# Fitting a helical minibinder to a YceI family protein

An exposed patch that mixes greasy and charged side chains poses a chemical problem: a partner has to shield the former from water without leaving the latter unpaired. The target here, a YceI family protein from Rhodospirillales, presented such a patch to a 63-residue minibinder.

Target sequence: MGHMNPSITRRAAALLGAAAALPAQAQRARYGFDQEVGQLGFSARHLGMFSSHGRFDRFQAELMLDPARPAEADVDVQIETGFVTLPWPGATDLLRSPTYFDVERFPQARFTGRAEGVADQGAFAVRGVIMLRGIERPLLLRARLAERRREPRGEVARFTAEGEIRRSEFGMTADRRLISDVITIAVDVTILV

Starting binder sequence: EPKTAVEIFLQMLKDYLDENPDLVEEIPDSLVEEFLEALEELGVSDEDYEKYKNEFKRILRRR

The binder's first helix lay against target His46, Phe50 and Trp88, while its third helix reached target Leu47 and the loop from Asp175 to Leu178. All structures and binding outcomes were computed, not measured. Each round placed several mutations in the current lead, initially the starting binder, and was compared with that lead.

## Round 1

Mutating Ile8 to Val, Glu37 to Ala and Glu41 to Asp was predicted to be neutral. The smaller Val8 kept target Ala91 but lost Gly90 and Leu94. Ala37 gave up a salt bridge to target Arg177, while Asp41 preserved its own. The starting binder remained the lead.

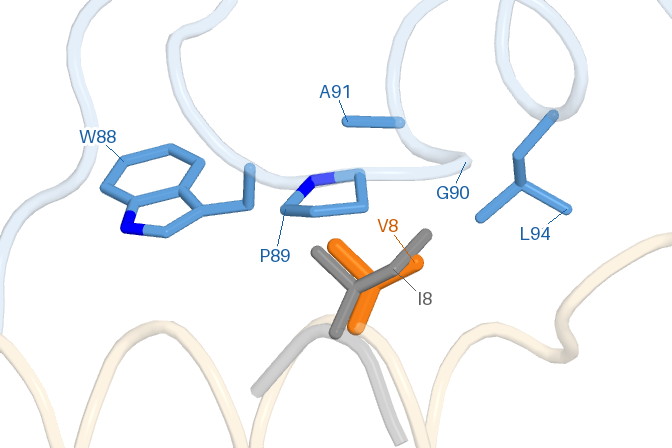
Binder Ile8 to Val near target Gly90, Ala91 and Leu94, with the old side chain gray, the new one orange and target residues blue. Dashes in these pictures mark polar contacts in a single prediction; the text goes by what most predictions agree on, which may be fewer bonds.

## Round 2

With Leu13 to Ile, Ile27 to Asp and Phe56 to Lys, the modelled interaction became much weaker. Ile13 still met target Phe50, but Asp27 left Met49 and Phe50, and Lys56 left Leu47. Charges replacing nonpolar side chains probably suited this greasy stretch poorly, although no single mutation could be blamed.

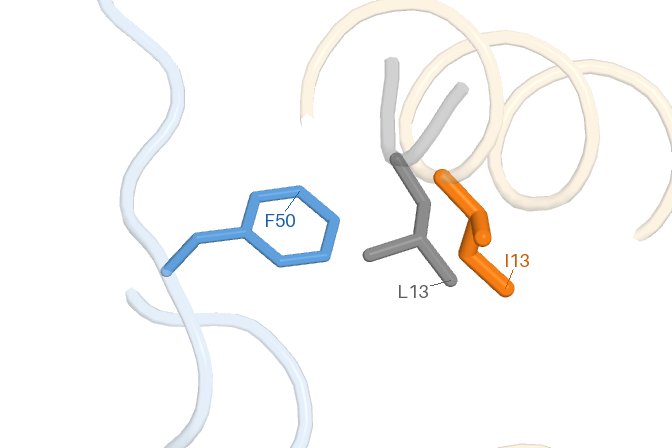
Binder Leu13 to Ile beside target Phe50.

## Round 3

Ala5 to His, Val6 to Tyr and Ile8 to Ser produced a large predicted loss. The original residues had rested on target Asp175, Leu178 and the Gly90 to Leu94 region, respectively. The variant could not be placed reliably on the target, so crowding by the new rings and lost packing at position 8 were only conjectures.

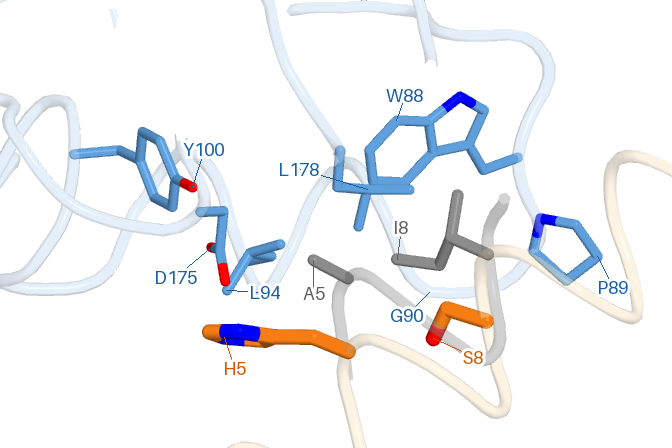
Binder Ala5 to His and Ile8 to Ser, with target residues including Gly90, Leu94 and Asp175.

## Round 4

Ile8 to Val, Leu31 to Ile and Glu41 to Phe left predicted binding about level, and the lead stood. Val8 lost target Leu94, and residue 31 moved from Leu47 and Phe50 to Met49. Phe41 merely grazed target Arg176, suggesting that the former salt bridge to Arg177 was dispensable here.

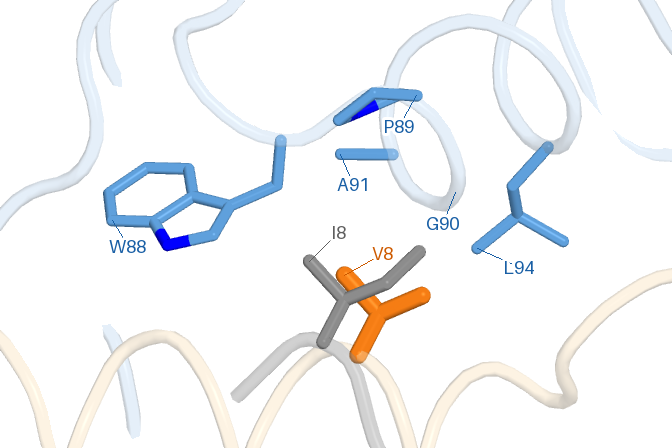
Binder Ile8 to Val near target Gly90, Ala91 and Leu94.

## Round 5

The variant carrying Glu26 to Gln, Phe35 to His and Leu42 to Gln underperformed badly in silico. Residue 26 had hardly engaged the target. Phe35 had covered target Leu47 and Leu178, whereas the more polar His35 only brushed Leu47. Gln42 formed a hydrogen bond to target Asp175, which apparently could not offset the lost nonpolar packing.

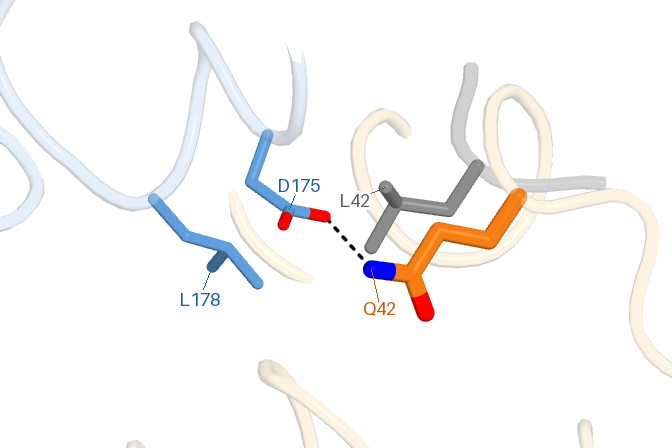
Binder Leu42 to Gln near target Asp175 and Leu178.

## Round 6

Phe9 to Leu, Met12 to Leu and Ile27 to Tyr were together predicted to be deleterious. Leu12 kept the methionine's partners, but Leu9 no longer reached target Phe50, and Tyr27 made no lasting contact. Binder Leu31 also slipped off Phe50, so poorer burial of that ring was a plausible cause.

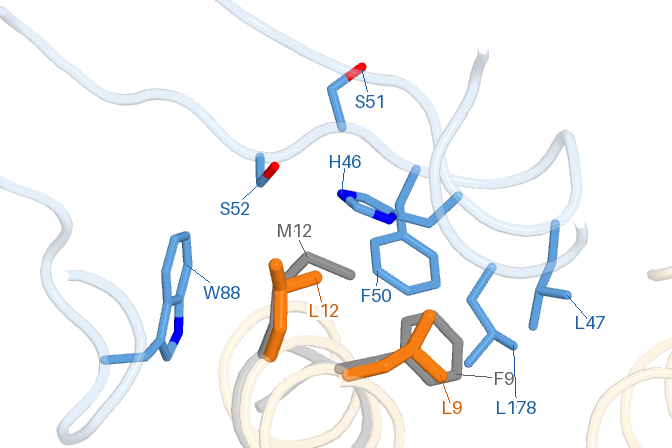
Binder Phe9 to Leu and Met12 to Leu among target His46, Leu47, Phe50, Ser52 and Trp88.

## Round 7

Lys3 to Met with Ile27 to Thr made no appreciable predicted difference and was not retained. Residue 3 stayed at the fringe, near target Gly90. Thr27 let go of target Met49 and Phe50, while binder Leu13 picked up Met49. Lost contacts at position 27 were therefore unlikely to explain rounds 2 and 6 alone.

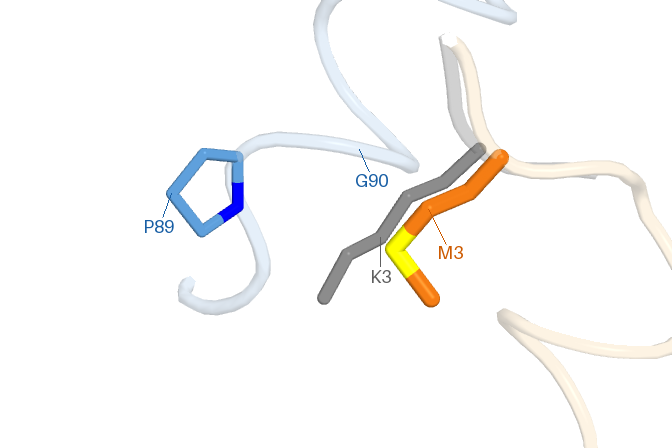
Binder Lys3 to Met near target Pro89 and Gly90.

## Round 8

Ile8 to Val, Tyr16 to Ile and Ile27 to Val performed on a par with the lead in silico, without replacing it. Val8 held target Ala91 and Leu94, and Val27 kept only Met49. Ile16 lay against target Phe50 as the tyrosine had, so that contact did not seem to require an aromatic ring.

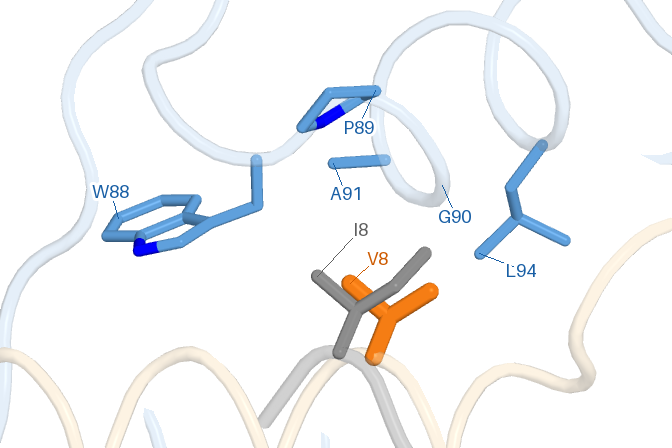
Binder Ile8 to Val near target Trp88, Ala91 and Leu94.

## Round 9

Tyr16 to Ile with Leu42 to Ile gave a predicted gain, and this variant became the current lead. Residue 16 still packed against target Phe50 and residue 42 against Asp175, so the contacts did not explain the improvement. The branched isoleucines may have fitted more snugly, but neither was tested alone.

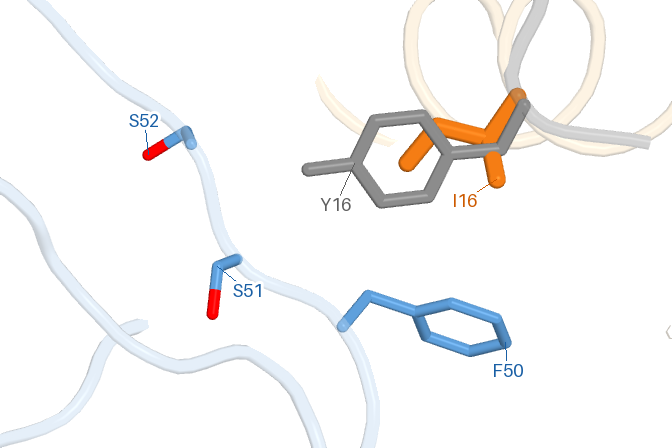
Binder Tyr16 to Ile beside target Phe50, Ser51 and Ser52.

## Round 10

After Phe9 to Tyr, Met12 to Ala and Phe56 to Tyr, the modelled interaction weakened sharply. Tyr9 kept the phenylalanine's partners but brought a hydroxyl into largely nonpolar surroundings. Ala12 touched target Phe50 and Trp88 but fell short of His46 and Ser52, and Tyr56 left Leu47. Binder Asp15 also lost its hydrogen bond to Trp88. Together, these changes suggested a loosened interface core.

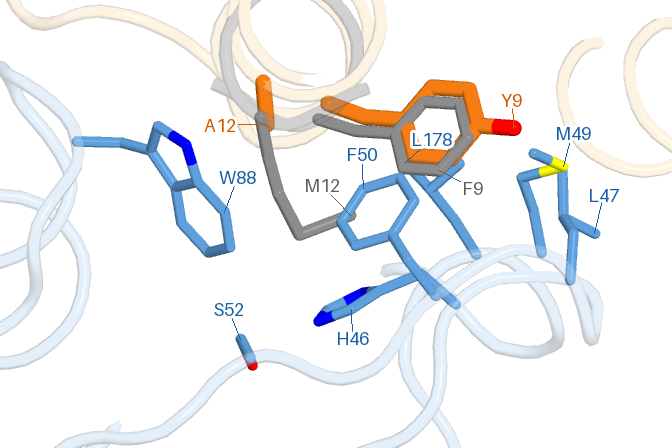
Binder Phe9 to Tyr and Met12 to Ala among target His46, Leu47, Phe50, Ser52 and Trp88.

## Round 11

The combination of Leu13 to Ala, Glu34 to Lys and Glu41 to Asp outperformed the current lead in silico and replaced it. Ala13 still touched target Phe50, and binder Met12 and Leu17 now did too, perhaps because the smaller residue made room. Lys34 only skimmed target Leu47, as the glutamate had. Asp41 packed against both target arginines, its salt bridge shifting from Arg177 to Arg176. The same mutation had been part of the neutral round 1, so it could not be credited alone.

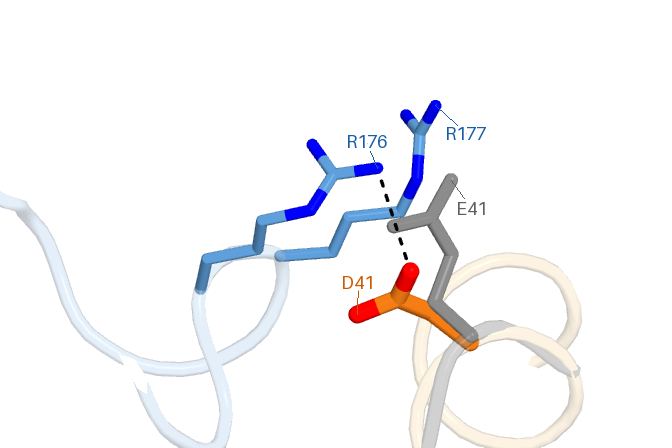
Binder Glu41 to Asp beside target Arg176 and Arg177.

## Round 12

Ile8 to Val, Gln11 to Leu and Lys14 to Ala were predicted to be neutral and were set aside. Val8 lost target Gly90. Leu11 packed against target Pro89, where the glutamine had only grazed Trp88, and residue 14 stayed off the interface.

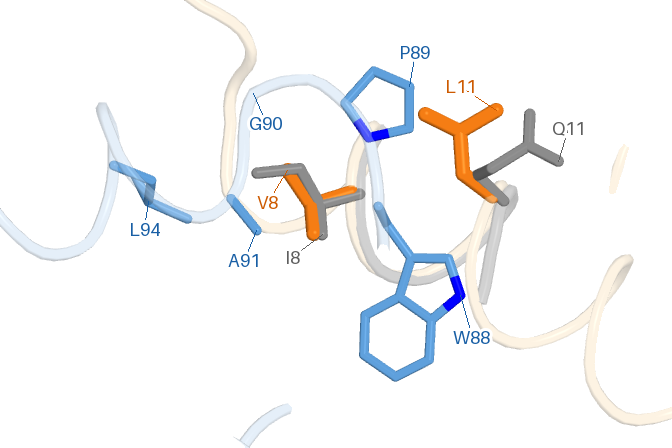
Binder Ile8 to Val and Gln11 to Leu near target Trp88, Pro89 and Ala91.

## Round 13

Ile8 to Val with Ile27 to Val brought neither a predicted gain nor a loss, leaving the lead in place. Val8 again gave up target Gly90, which binder Lys3 took up, while Val27 settled more fully against target Met49. Both positions appeared to tolerate a slightly shorter side chain.

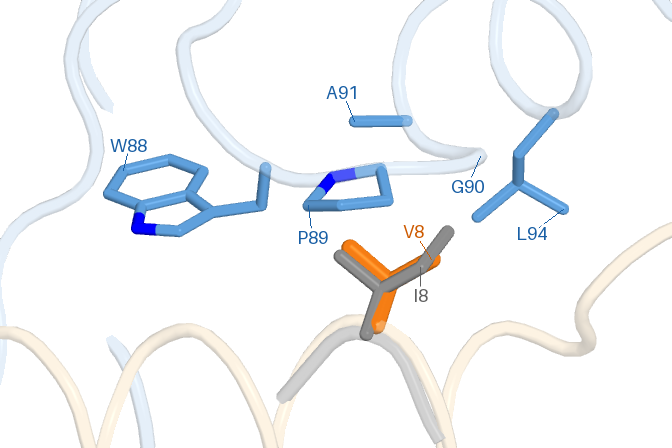
Binder Ile8 to Val near target Pro89, Gly90 and Ala91.

## Round 14

Val6 to Met, Leu17 to Phe and Glu37 to Asp resulted in a predicted loss. Met6 packed more fully against target Leu178, and Phe17 added Met49 to its Phe50 contact. However, the shorter Asp37 lost the salt bridge to target Arg177, and binder Phe35, Ile42 and Phe56 parted from Leu178, Asp175 and Leu47, respectively. The added bulk may have displaced more useful packing.

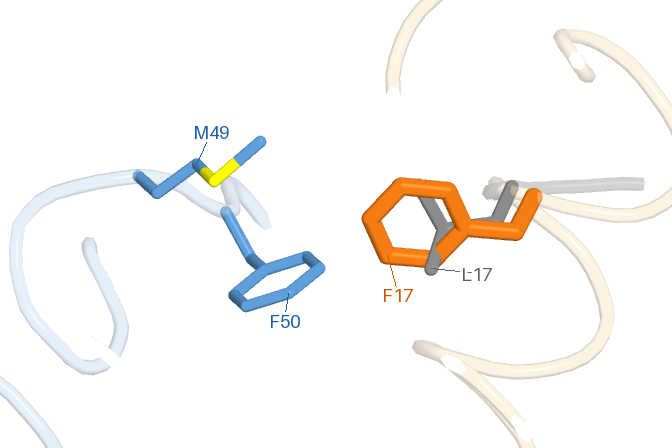
Binder Leu17 to Phe beside target Met49 and Phe50.

## Round 15

With Ile8 to Val, Gln11 to Leu and Glu25 to Asn, the modelled interaction was essentially unchanged, as was the lead. Val8 lost target Gly90, Leu11 covered Trp88 and Pro89, and residue 25 remained uninvolved. Binder Glu37 lost its salt bridge to target Arg177, arguing against that loss as the sole cause in round 14.

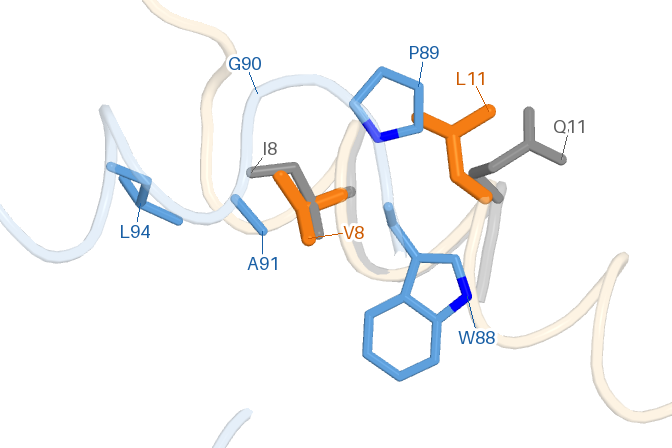
Binder Ile8 to Val and Gln11 to Leu near target Trp88, Pro89 and Leu94.

## Round 16

Pro2 to Ile with Gln11 to Leu matched the current lead in silico and was not adopted. Neither residue at position 2 engaged the target. Leu11 packed more closely on target Trp88, but extra nonpolar contact at this rim again seemed to add little.

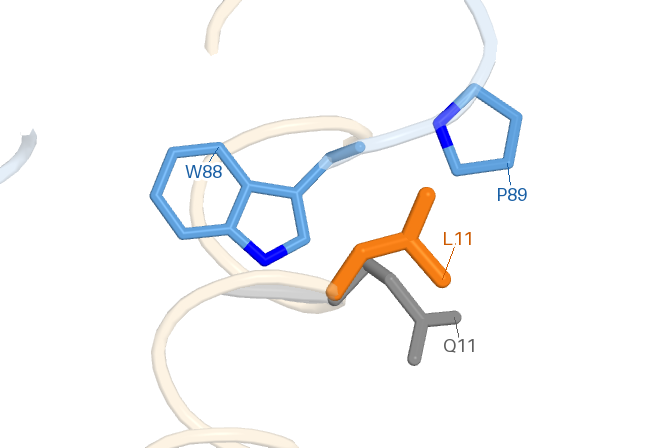
Binder Gln11 to Leu beside target Trp88 and Pro89.

## Round 17

Val6 to Pro with Ile8 to Val was predicted to be neutral, so the lead was kept. Pro6 rested on target Leu178, which the valine had only brushed, and Val8 retained just Ala91. Proline was probably tolerated because the first turn of a helix needs no backbone NH donor.

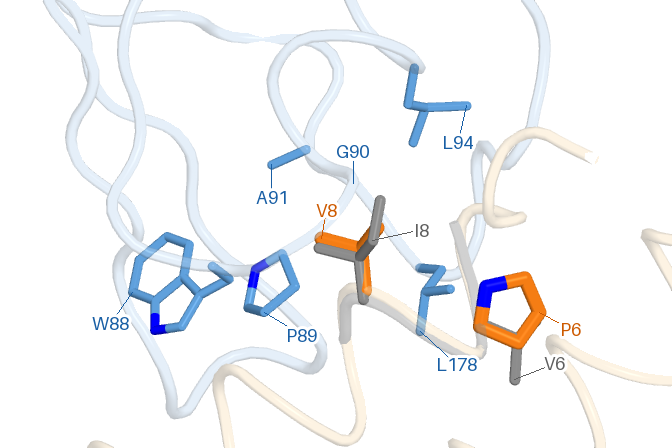
Binder Val6 to Pro and Ile8 to Val near target Ala91, Leu94 and Leu178.

## The final design and what the site favored

The best design came from round 11 and outperformed the start in silico, with a confidently modelled interface. It carried Leu13 to Ala, Tyr16 to Ile, Glu34 to Lys, Glu41 to Asp and Leu42 to Ile.

Final binder sequence: EPKTAVEIFLQMAKDILDENPDLVEEIPDSLVEKFLEALEDIGVSDEDYEKYKNEFKRILRRR

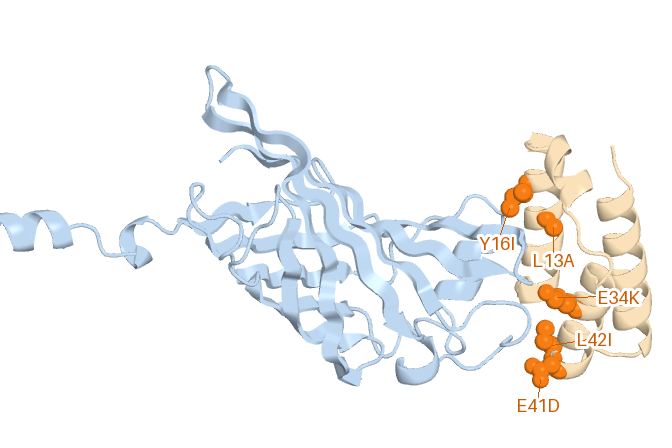
The final complex, with the target pale blue, the binder pale orange and side chains that differ from the start as orange spheres.

The predictions favored a nonpolar cradle for target Leu47, Phe50 and Leu178, built from binder Phe9, Leu31, Phe35 and Phe56. Around target Phe50, they favored a small residue at binder position 13 and aliphatic ones at 16 and 17. The long Met12 spanned target His46, Phe50, Ser52 and Trp88, with Asp15 hydrogen bonding to the tryptophan. Ile or Val served at position 8, and Ile42 rested on target Asp175. Acidic residues at 37 and 41 complemented the target's arginines, although individual salt bridges appeared expendable.

The predictions disfavored combinations that shrank positions 9 or 12, added polarity at 9, 35, 42 or 56, or added bulk at 5, 6 or 17. Because mutations always came in groups, these were warnings about combinations, not verdicts on single residues.